One lysine stands out in the patch of target we're looking at today. It's the only positively charged residue in a site made mostly of valines, other small or greasy side chains, polar groups and a few acids. Any binder that settles here has to deal with that charge and with the oily strand around it.

The target is a rhamnogalacturonan lyase domain-containing protein from Bacteroidota, and the binder is a nanobody. Everything I show you, structures and outcomes alike, is computed by a model that predicts structure, and nobody has tested any of it at the bench. Numbering simply runs along each chain as shown.

Target sequence: MGAVFIGEIDGIQFNADENQPVMDQVNLRFTPHVLPVLQGSTVQFPNSDEIRHHVYTSTSSVCQFELGVYEAGIVKEQKCDTPGLITLLCNVHAEMKGFIVVSPTPHFSTTDRNGSFRIEAVPEGTYTLHFEHERLMVDPITVHVIPDQETEVDFGKPRRRKP

Starting nanobody: QVQLQESGGGLVQAGGSLRLSCAASGNISSFNAMGWYRQAPGKEREFVAGIYGDYTFYADSVKGRFTISRDNAKNTVYLQMNSLKPEDTAVYYCAAQLKGSDLLYWGQGTQVTVSS

That lysine is the target's K76, in the strand that runs G73, I74, V75, K76, E77. In the starting model, the binder's CDR3 covers this strand: D102 forms a salt bridge with K76, L104 rests against I74, and Q97 touches I74 while hydrogen-bonding to the backbone of V75. From CDR1, A33 also touches V75. CDR2 reaches further. Y52 hydrogen-bonds to Q44 and E77 and lies against Q44 and V75. Y55 covers V22, D24 and P46, with a hydrogen bond to D24. F57 spreads over P46, N47, S48, G73 and V75. The framework helps too, with Y37 hydrogen-bonding to the backbone of A72, F47 against A72 and G73, and D60 hydrogen-bonding to N27. One oddity is the binder's E46, which sits near the target's E50, like charge facing like.

The first mutant is D102N/L104V, both in the binder's CDR3. Predicted affinity falls sharply. The model can no longer place the binder with confidence, so there are no new contacts to read. What's at stake is the salt bridge to the target's K76 and the contact with I74. Asparagine has no charge to offer a lysine, which may be part of the reason, but the two mutations can't be separated. The start remains the running best.

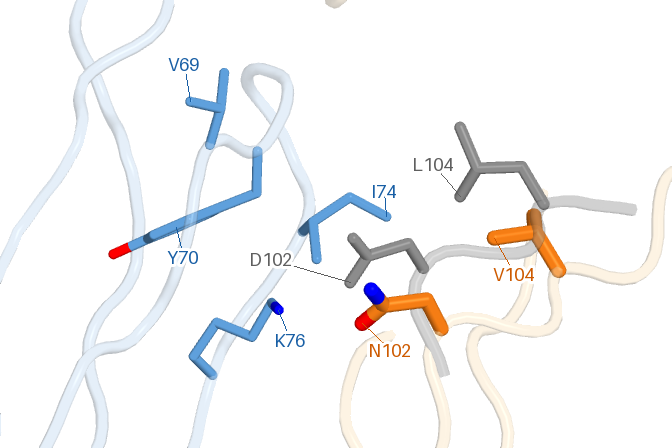
D102N/L104V near the target's V69, Y70, I74 and K76, with old side chains in gray, new ones in orange and the target's residues in blue. Dashes in these pictures mark polar contacts in a single prediction; the text follows the consensus of the predictions, so the two can differ.

Next comes Y55R/F57L, in CDR2. This pair is predicted to be harmful. R55 hydrogen-bonds to the backbone of the target's Q20 and still touches V22, but the contacts with D24 and P46 are gone. L57 keeps only S48 out of F57's five neighbors. The whole pose shifts: the binder's Y52 picks up P46 but drops its hydrogen bond to Q44, and A33 leaves V75. A plausible reason is that two aromatic rings covered more of this surface than their replacements do. We go back to the start.

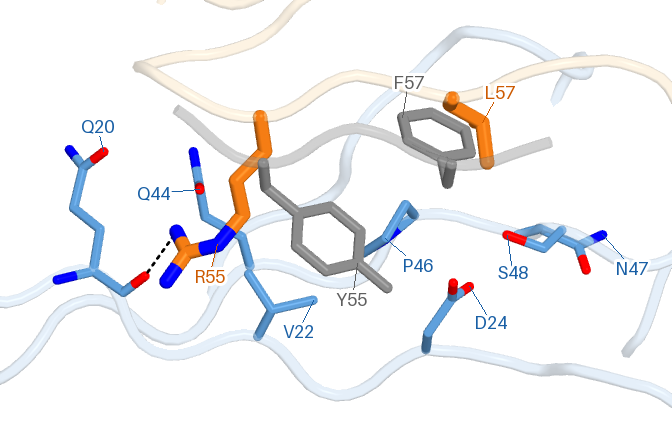
Y55R/F57L near the target's Q20, V22, D24, Q44, P46, N47 and S48.

Now F57N/Y58H, neighbors in CDR2. Predicted affinity decreases. N57 makes a hydrogen bond to the target's S48 but gives up the broad contact F57 had with P46, N47, G73 and V75. Y58 only grazed S48 to begin with, and H58 holds nothing steadily. Meanwhile the binder's Y52 swings toward V22 and P46, losing its hydrogen bonds to Q44 and E77. One new polar contact probably doesn't repay the lost greasy surface. The running best is unchanged.

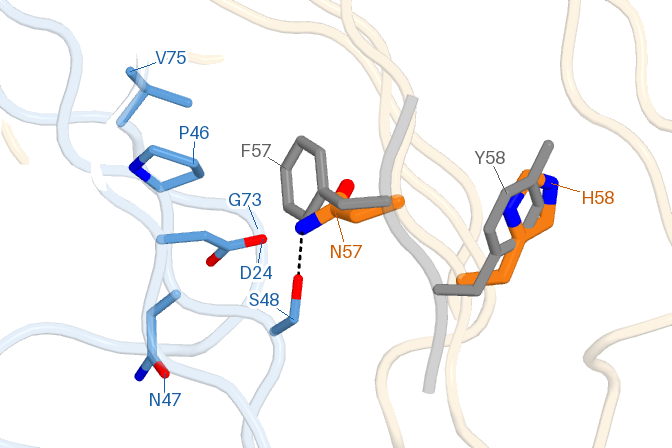
F57N/Y58H near the target's D24, P46, N47, S48, G73 and V75.

Q97I/L104W puts two larger greasy residues into CDR3. It is predicted to be very harmful, and again the model finds no placement it trusts. In the running best, Q97 hydrogen-bonds to the backbone of the target's V75, and both residues lie against I74. Isoleucine's side chain can't make that hydrogen bond, which may matter, though L104W could be just as much to blame. This one is dropped.

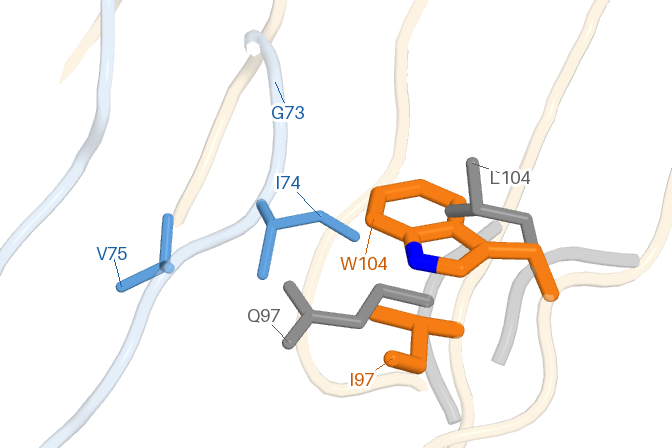
Q97I/L104W laid onto the earlier design's pose, near the target's G73, I74 and V75.

Back in CDR2, we have Y55A/A59E. Predicted affinity falls, plainly rather than drastically. A55 has only slight contact with the target's V22 and Q44, where Y55 had covered V22, D24 and P46 and hydrogen-bonded to D24. E59 brushes S48, much as A59 did, but no longer reaches E50. The binder's Y52 also loses its hydrogen bond to Q44. Alanine is probably too small to cover what the tyrosine covered, although E59's share of the loss is unknown. The start stays in front.

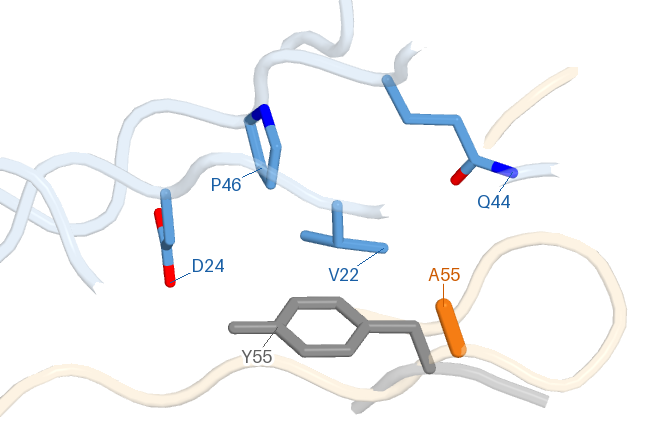
Y55A near the target's V22, D24, Q44 and P46.

A59N/L104Y pairs a CDR2 mutation with one in CDR3. The pair is predicted to be harmful. That's a surprise if you go by contacts alone: N59 gains a hydrogen bond to the target's E50 and rests against it, while Y104 still lies against I74, just as L104 did. Nothing in the contact list explains the drop, so I'll leave it unexplained. The running best doesn't move.

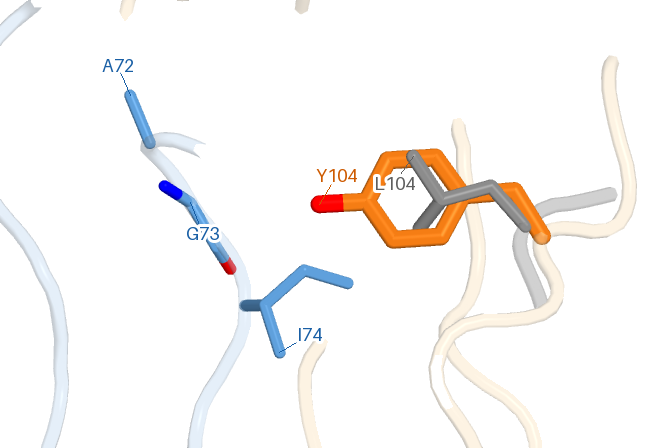
L104Y near the target's A72, G73 and I74.

Here's F57D/A59D, two aspartates in CDR2. Predicted affinity falls a long way, and the binder's placement becomes uncertain. F57 had been the broad greasy contact over the target's P46, G73 and V75, while A59 sat lightly by S48 and E50. A likely reason is charge: aspartate suits neither an oily surface nor a spot beside a glutamate. Which of the two does more damage, we can't tell. The mutant is set aside.

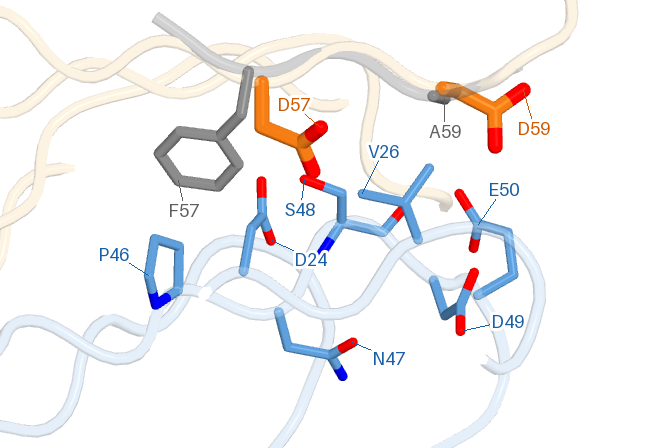
F57D/A59D laid onto the earlier design's pose, near the target's D24, V26, P46, N47, S48, D49 and E50.

F57H/Q97F changes one residue in CDR2 and one in CDR3. It is predicted to be strongly harmful, once more without a pose to rely on. The mutant replaces the phenylalanine that covers the target's P46 and V75, and also the glutamine that hydrogen-bonds to V75's backbone. Phenylalanine has no polar group to replace that hydrogen bond, which may contribute. So we still have the starting design.

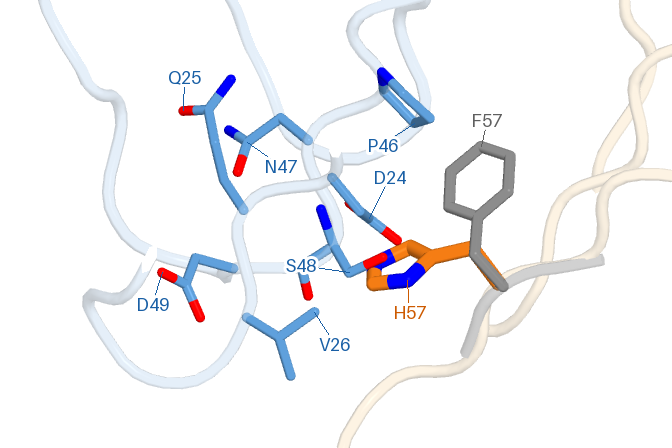
F57H laid onto the earlier design's pose, near the target's D24, Q25, V26, P46, N47, S48 and D49.

Y52T/A59L stays within CDR2. Predicted affinity rises. T52 keeps the hydrogen bond to the target's Q44 and the contact with V75, but gives up Y52's hydrogen bond to E77. L59 now rests against E50, where A59 had only skimmed it. Elsewhere, the binder's N32 comes to lie against E77, and E46 is no longer crowded against E50. Leucine's extra bulk may simply cover more of the target, but the two mutations arrive together, so neither gets sole credit. This mutant becomes the running best, and everything that follows is built on T52 and L59.

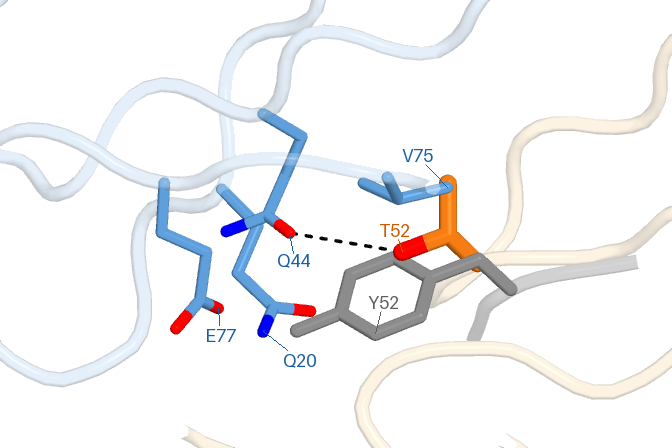
Y52T near the target's Q20, Q44, V75 and E77.

On that new background comes A33Y/Q97W, in CDR1 and CDR3. Predicted affinity decreases greatly, and the binder's position is no longer clear. A33 is a small residue against the target's V75, and Q97 touches I74 and V75 while hydrogen-bonding to V75's backbone. Two bulky aromatics at once may be more than this spot can hold, though that's only a guess from size. We keep T52 and L59 and move on.

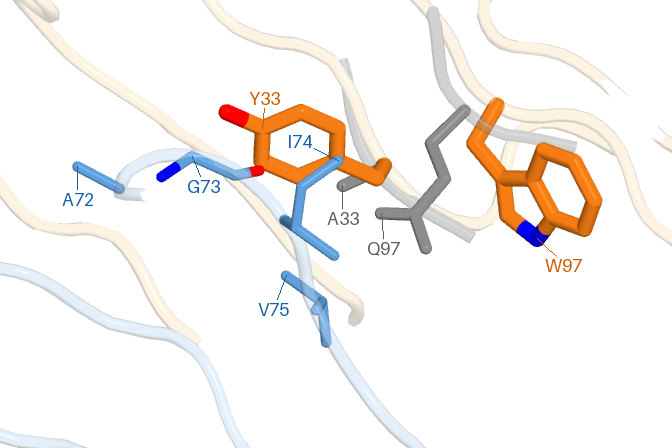
A33Y/Q97W laid onto the earlier design's pose, near the target's A72, G73, I74 and V75.

Y55K/Y58F is another CDR2 pair. It is predicted to be harmful. K55 still touches the target's V22, but it loses D24, along with its hydrogen bond, and P46. F58 hardly differs from Y58, with light contact at V26 and S48. There are small gains, as the binder's F47 meets S48 and D60 meets V26, but E46 is again close to E50. Lysine lacks the flat ring that lay across this patch, and that may be the cost. The running best holds.

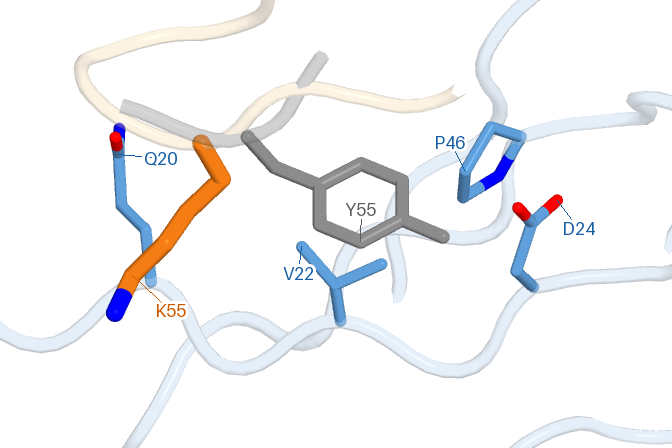
Y55K near the target's Q20, V22, D24 and P46.

F57L/Q97M touches CDR2 and CDR3 together. The predicted effect is severely harmful, and the pose is lost. Remember that F57L appeared earlier beside Y55R, where the model still placed the binder and the fall was smaller. That hints that Q97M matters here, but the partner and the background both differ, so it's no proof. Methionine's side chain can't easily replace glutamine's hydrogen bond to the backbone of the target's V75. The mutant is not kept.

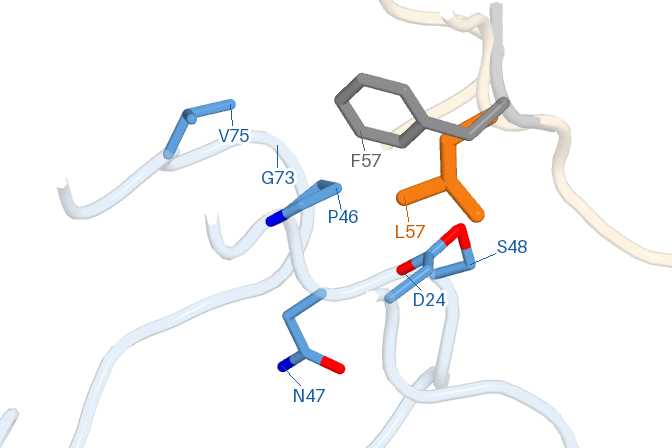
F57L laid onto the earlier design's pose, near the target's D24, P46, N47, S48, G73 and V75.

N32Y/F57S combines CDR1 with CDR2. Predicted affinity falls. Y32 holds up well on paper: it stays against the target's V75 and E77 and gains a hydrogen bond to E77, though it loses the one N32 made to V75's backbone. S57 is another matter. It hydrogen-bonds to S48 but no longer covers P46, G73 or V75. Serine is small and polar, so the lost greasy contact is the likelier cause, without being isolated. The running best survives.

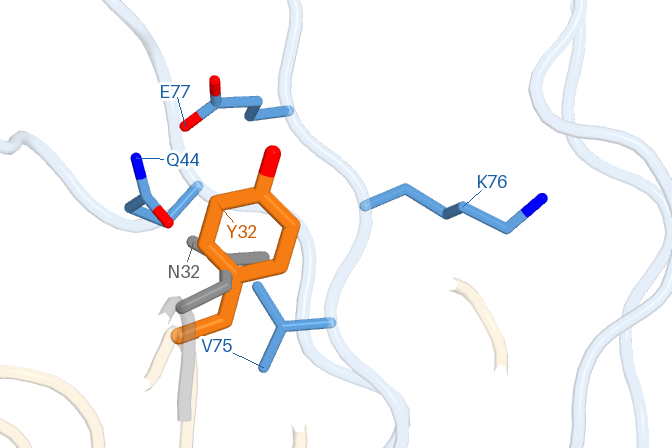
N32Y near the target's Q44, V75, K76 and E77.

With Y55L/Y58F, we have the same Y58F partner as in the lysine mutant, on the same background. Predicted affinity drops heavily this time. L55 touches the target's V22 and loses D24 and P46, exactly as K55 did, and F58 still only skims S48. So the comparison isolates residue 55: leucine is predicted to be worse there than lysine, and neither matches tyrosine. Their direct contacts are the same, so they don't tell us why the two differ. We stay where we are.

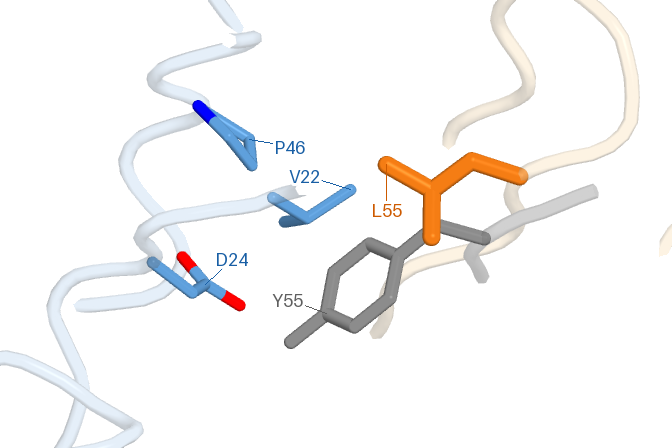
Y55L near the target's V22, D24 and P46.

Y55R/F57E returns to the two aromatic positions of CDR2. It is predicted to be very harmful, with no dependable placement. Y55 had covered the target's V22, D24 and P46, and F57 had covered P46, G73 and V75. A negative glutamate is a poor match for that second, mostly greasy group, which may explain part of the fall. T52 and L59 remain the design to beat.

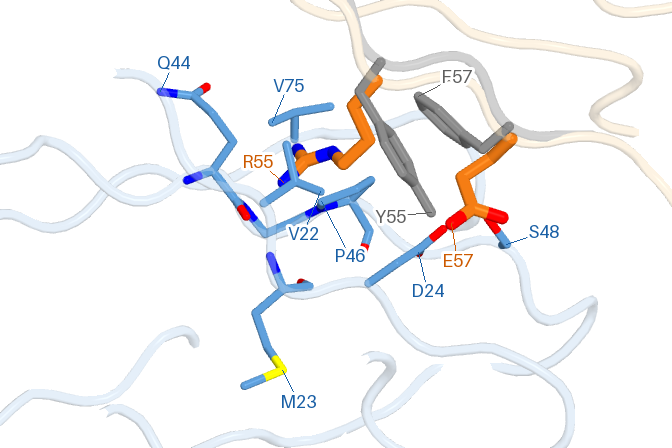
Y55R/F57E laid onto the earlier design's pose, near the target's V22, M23, D24, Q44, F45, P46, S48 and V75.

N32V/Q97W joins CDR1 and CDR3. Predicted affinity falls steeply, and the binder can't be placed reliably. N32 had contacts with the target's V75 and E77, plus a hydrogen bond to V75's backbone. Q97 made a hydrogen bond to that same backbone. This is Q97W's second appearance, with a different partner and the same kind of collapse, so suspicion leans toward the tryptophan. N32V itself remains unjudged. Nothing is carried forward.

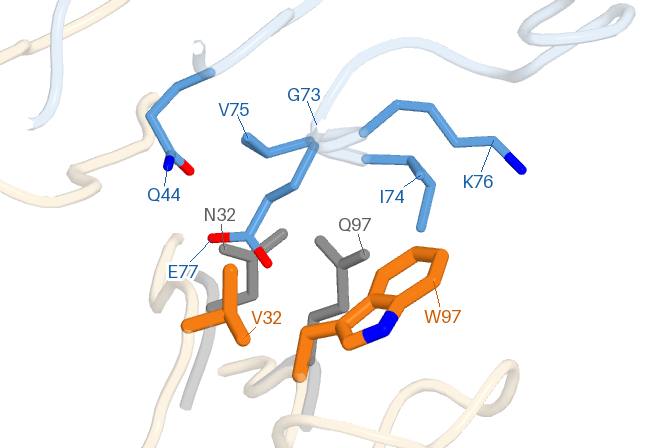
N32V/Q97W laid onto the earlier design's pose, near the target's Q44, G73, I74, V75, K76 and E77.

Now N32L/T52V, one mutation in CDR1 and one in CDR2. Predicted affinity increases. L32 keeps its contacts with the target's V75 and E77 while giving up the hydrogen bond to V75's backbone. V52 trades its hydrogen bond to Q44 for contact with both Q44 and V75. Two hydrogen bonds disappear, yet the prediction improves, perhaps because greasy side chains suit V75 better than polar ones do. The credit belongs to the pair. L32 and V52 join L59 in the running best.

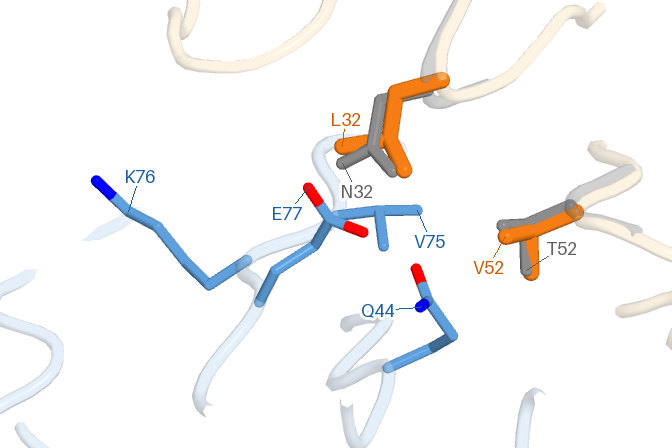
N32L/T52V near the target's Q44, V75, K76 and E77.

F31L/K99R takes one residue from CDR1 and one from CDR3, neither of them in steady contact with the target. The pair is predicted to be harmless, with affinity about level. L31 still touches nothing. R99 forms a salt bridge with the target's E77, but the binder's A33 loses V75, and that may cancel the benefit. With no gain to show, the mutant isn't adopted.

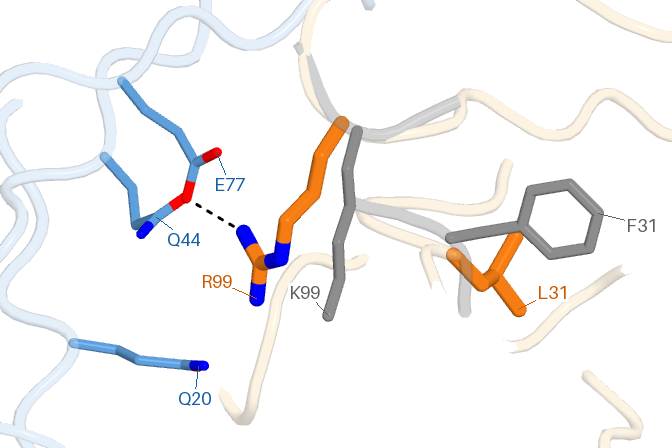
F31L/K99R near the target's Q20, Q44 and E77.

That was the last mutant, so the best design overall is the start plus N32L, Y52V and A59L, and it's predicted to bind better than the start did.

Final nanobody: QVQLQESGGGLVQAGGSLRLSCAASGNISSFLAMGWYRQAPGKEREFVAGIVGDYTFYLDSVKGRFTISRDNAKNTVYLQMNSLKPEDTAVYYCAAQLKGSDLLYWGQGTQVTVSS

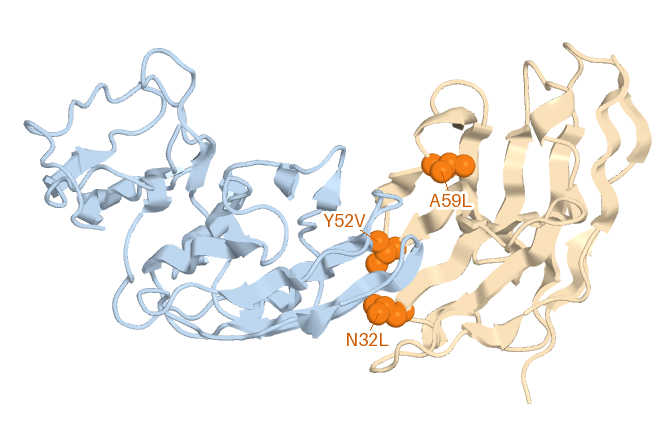
The whole final complex, with the target in pale blue, the binder in pale orange, and the side chains that differ from the start as orange spheres.

So what does this target want from a binder? The predictions favor a greasy center around the target's V75, framed by a few well-placed polar contacts. In the final model, L32, A33, V52 and F57 all touch V75. Leucine at 32 and valine at 52 look good, but they arrived together. Threonine at 52 also came in with a winning pair, so a tyrosine isn't needed there.

Position 57 wants its phenylalanine, over P46, S48, G73 and V75. Leucine, asparagine, aspartate, histidine, serine and glutamate all sat in mutants that lost, though each had a partner. Position 55 wants its tyrosine, which covers V22, D24 and P46 and hydrogen-bonds to D24. Arginine, alanine, lysine and leucine all came with a predicted loss, again in pairs.

In CDR3, the predictions favor keeping Q97, whose side chain hydrogen-bonds to V75's backbone. Isoleucine, phenylalanine, tryptophan and methionine each appeared in a mutant that collapsed. Keep D102 as well, for its salt bridge with K76, and L104, for its contact with I74, remembering that D102 was varied only once, together with L104.

Near E50, leucine at 59 belongs to the better designs, while aspartate, glutamate and asparagine there came with losses. It makes sense to avoid extra negative charge beside that glutamate. The binder's own E46 still sits close to it, and since no mutant changed E46, its cost is an open question.

The broader lesson is that a new hydrogen bond or salt bridge isn't a gain by itself. N57, S57, N59 and R99 each made one, and none of their mutants moved ahead. Here the predictions reward covering the greasy surface first, then keeping the few polar contacts that already fit.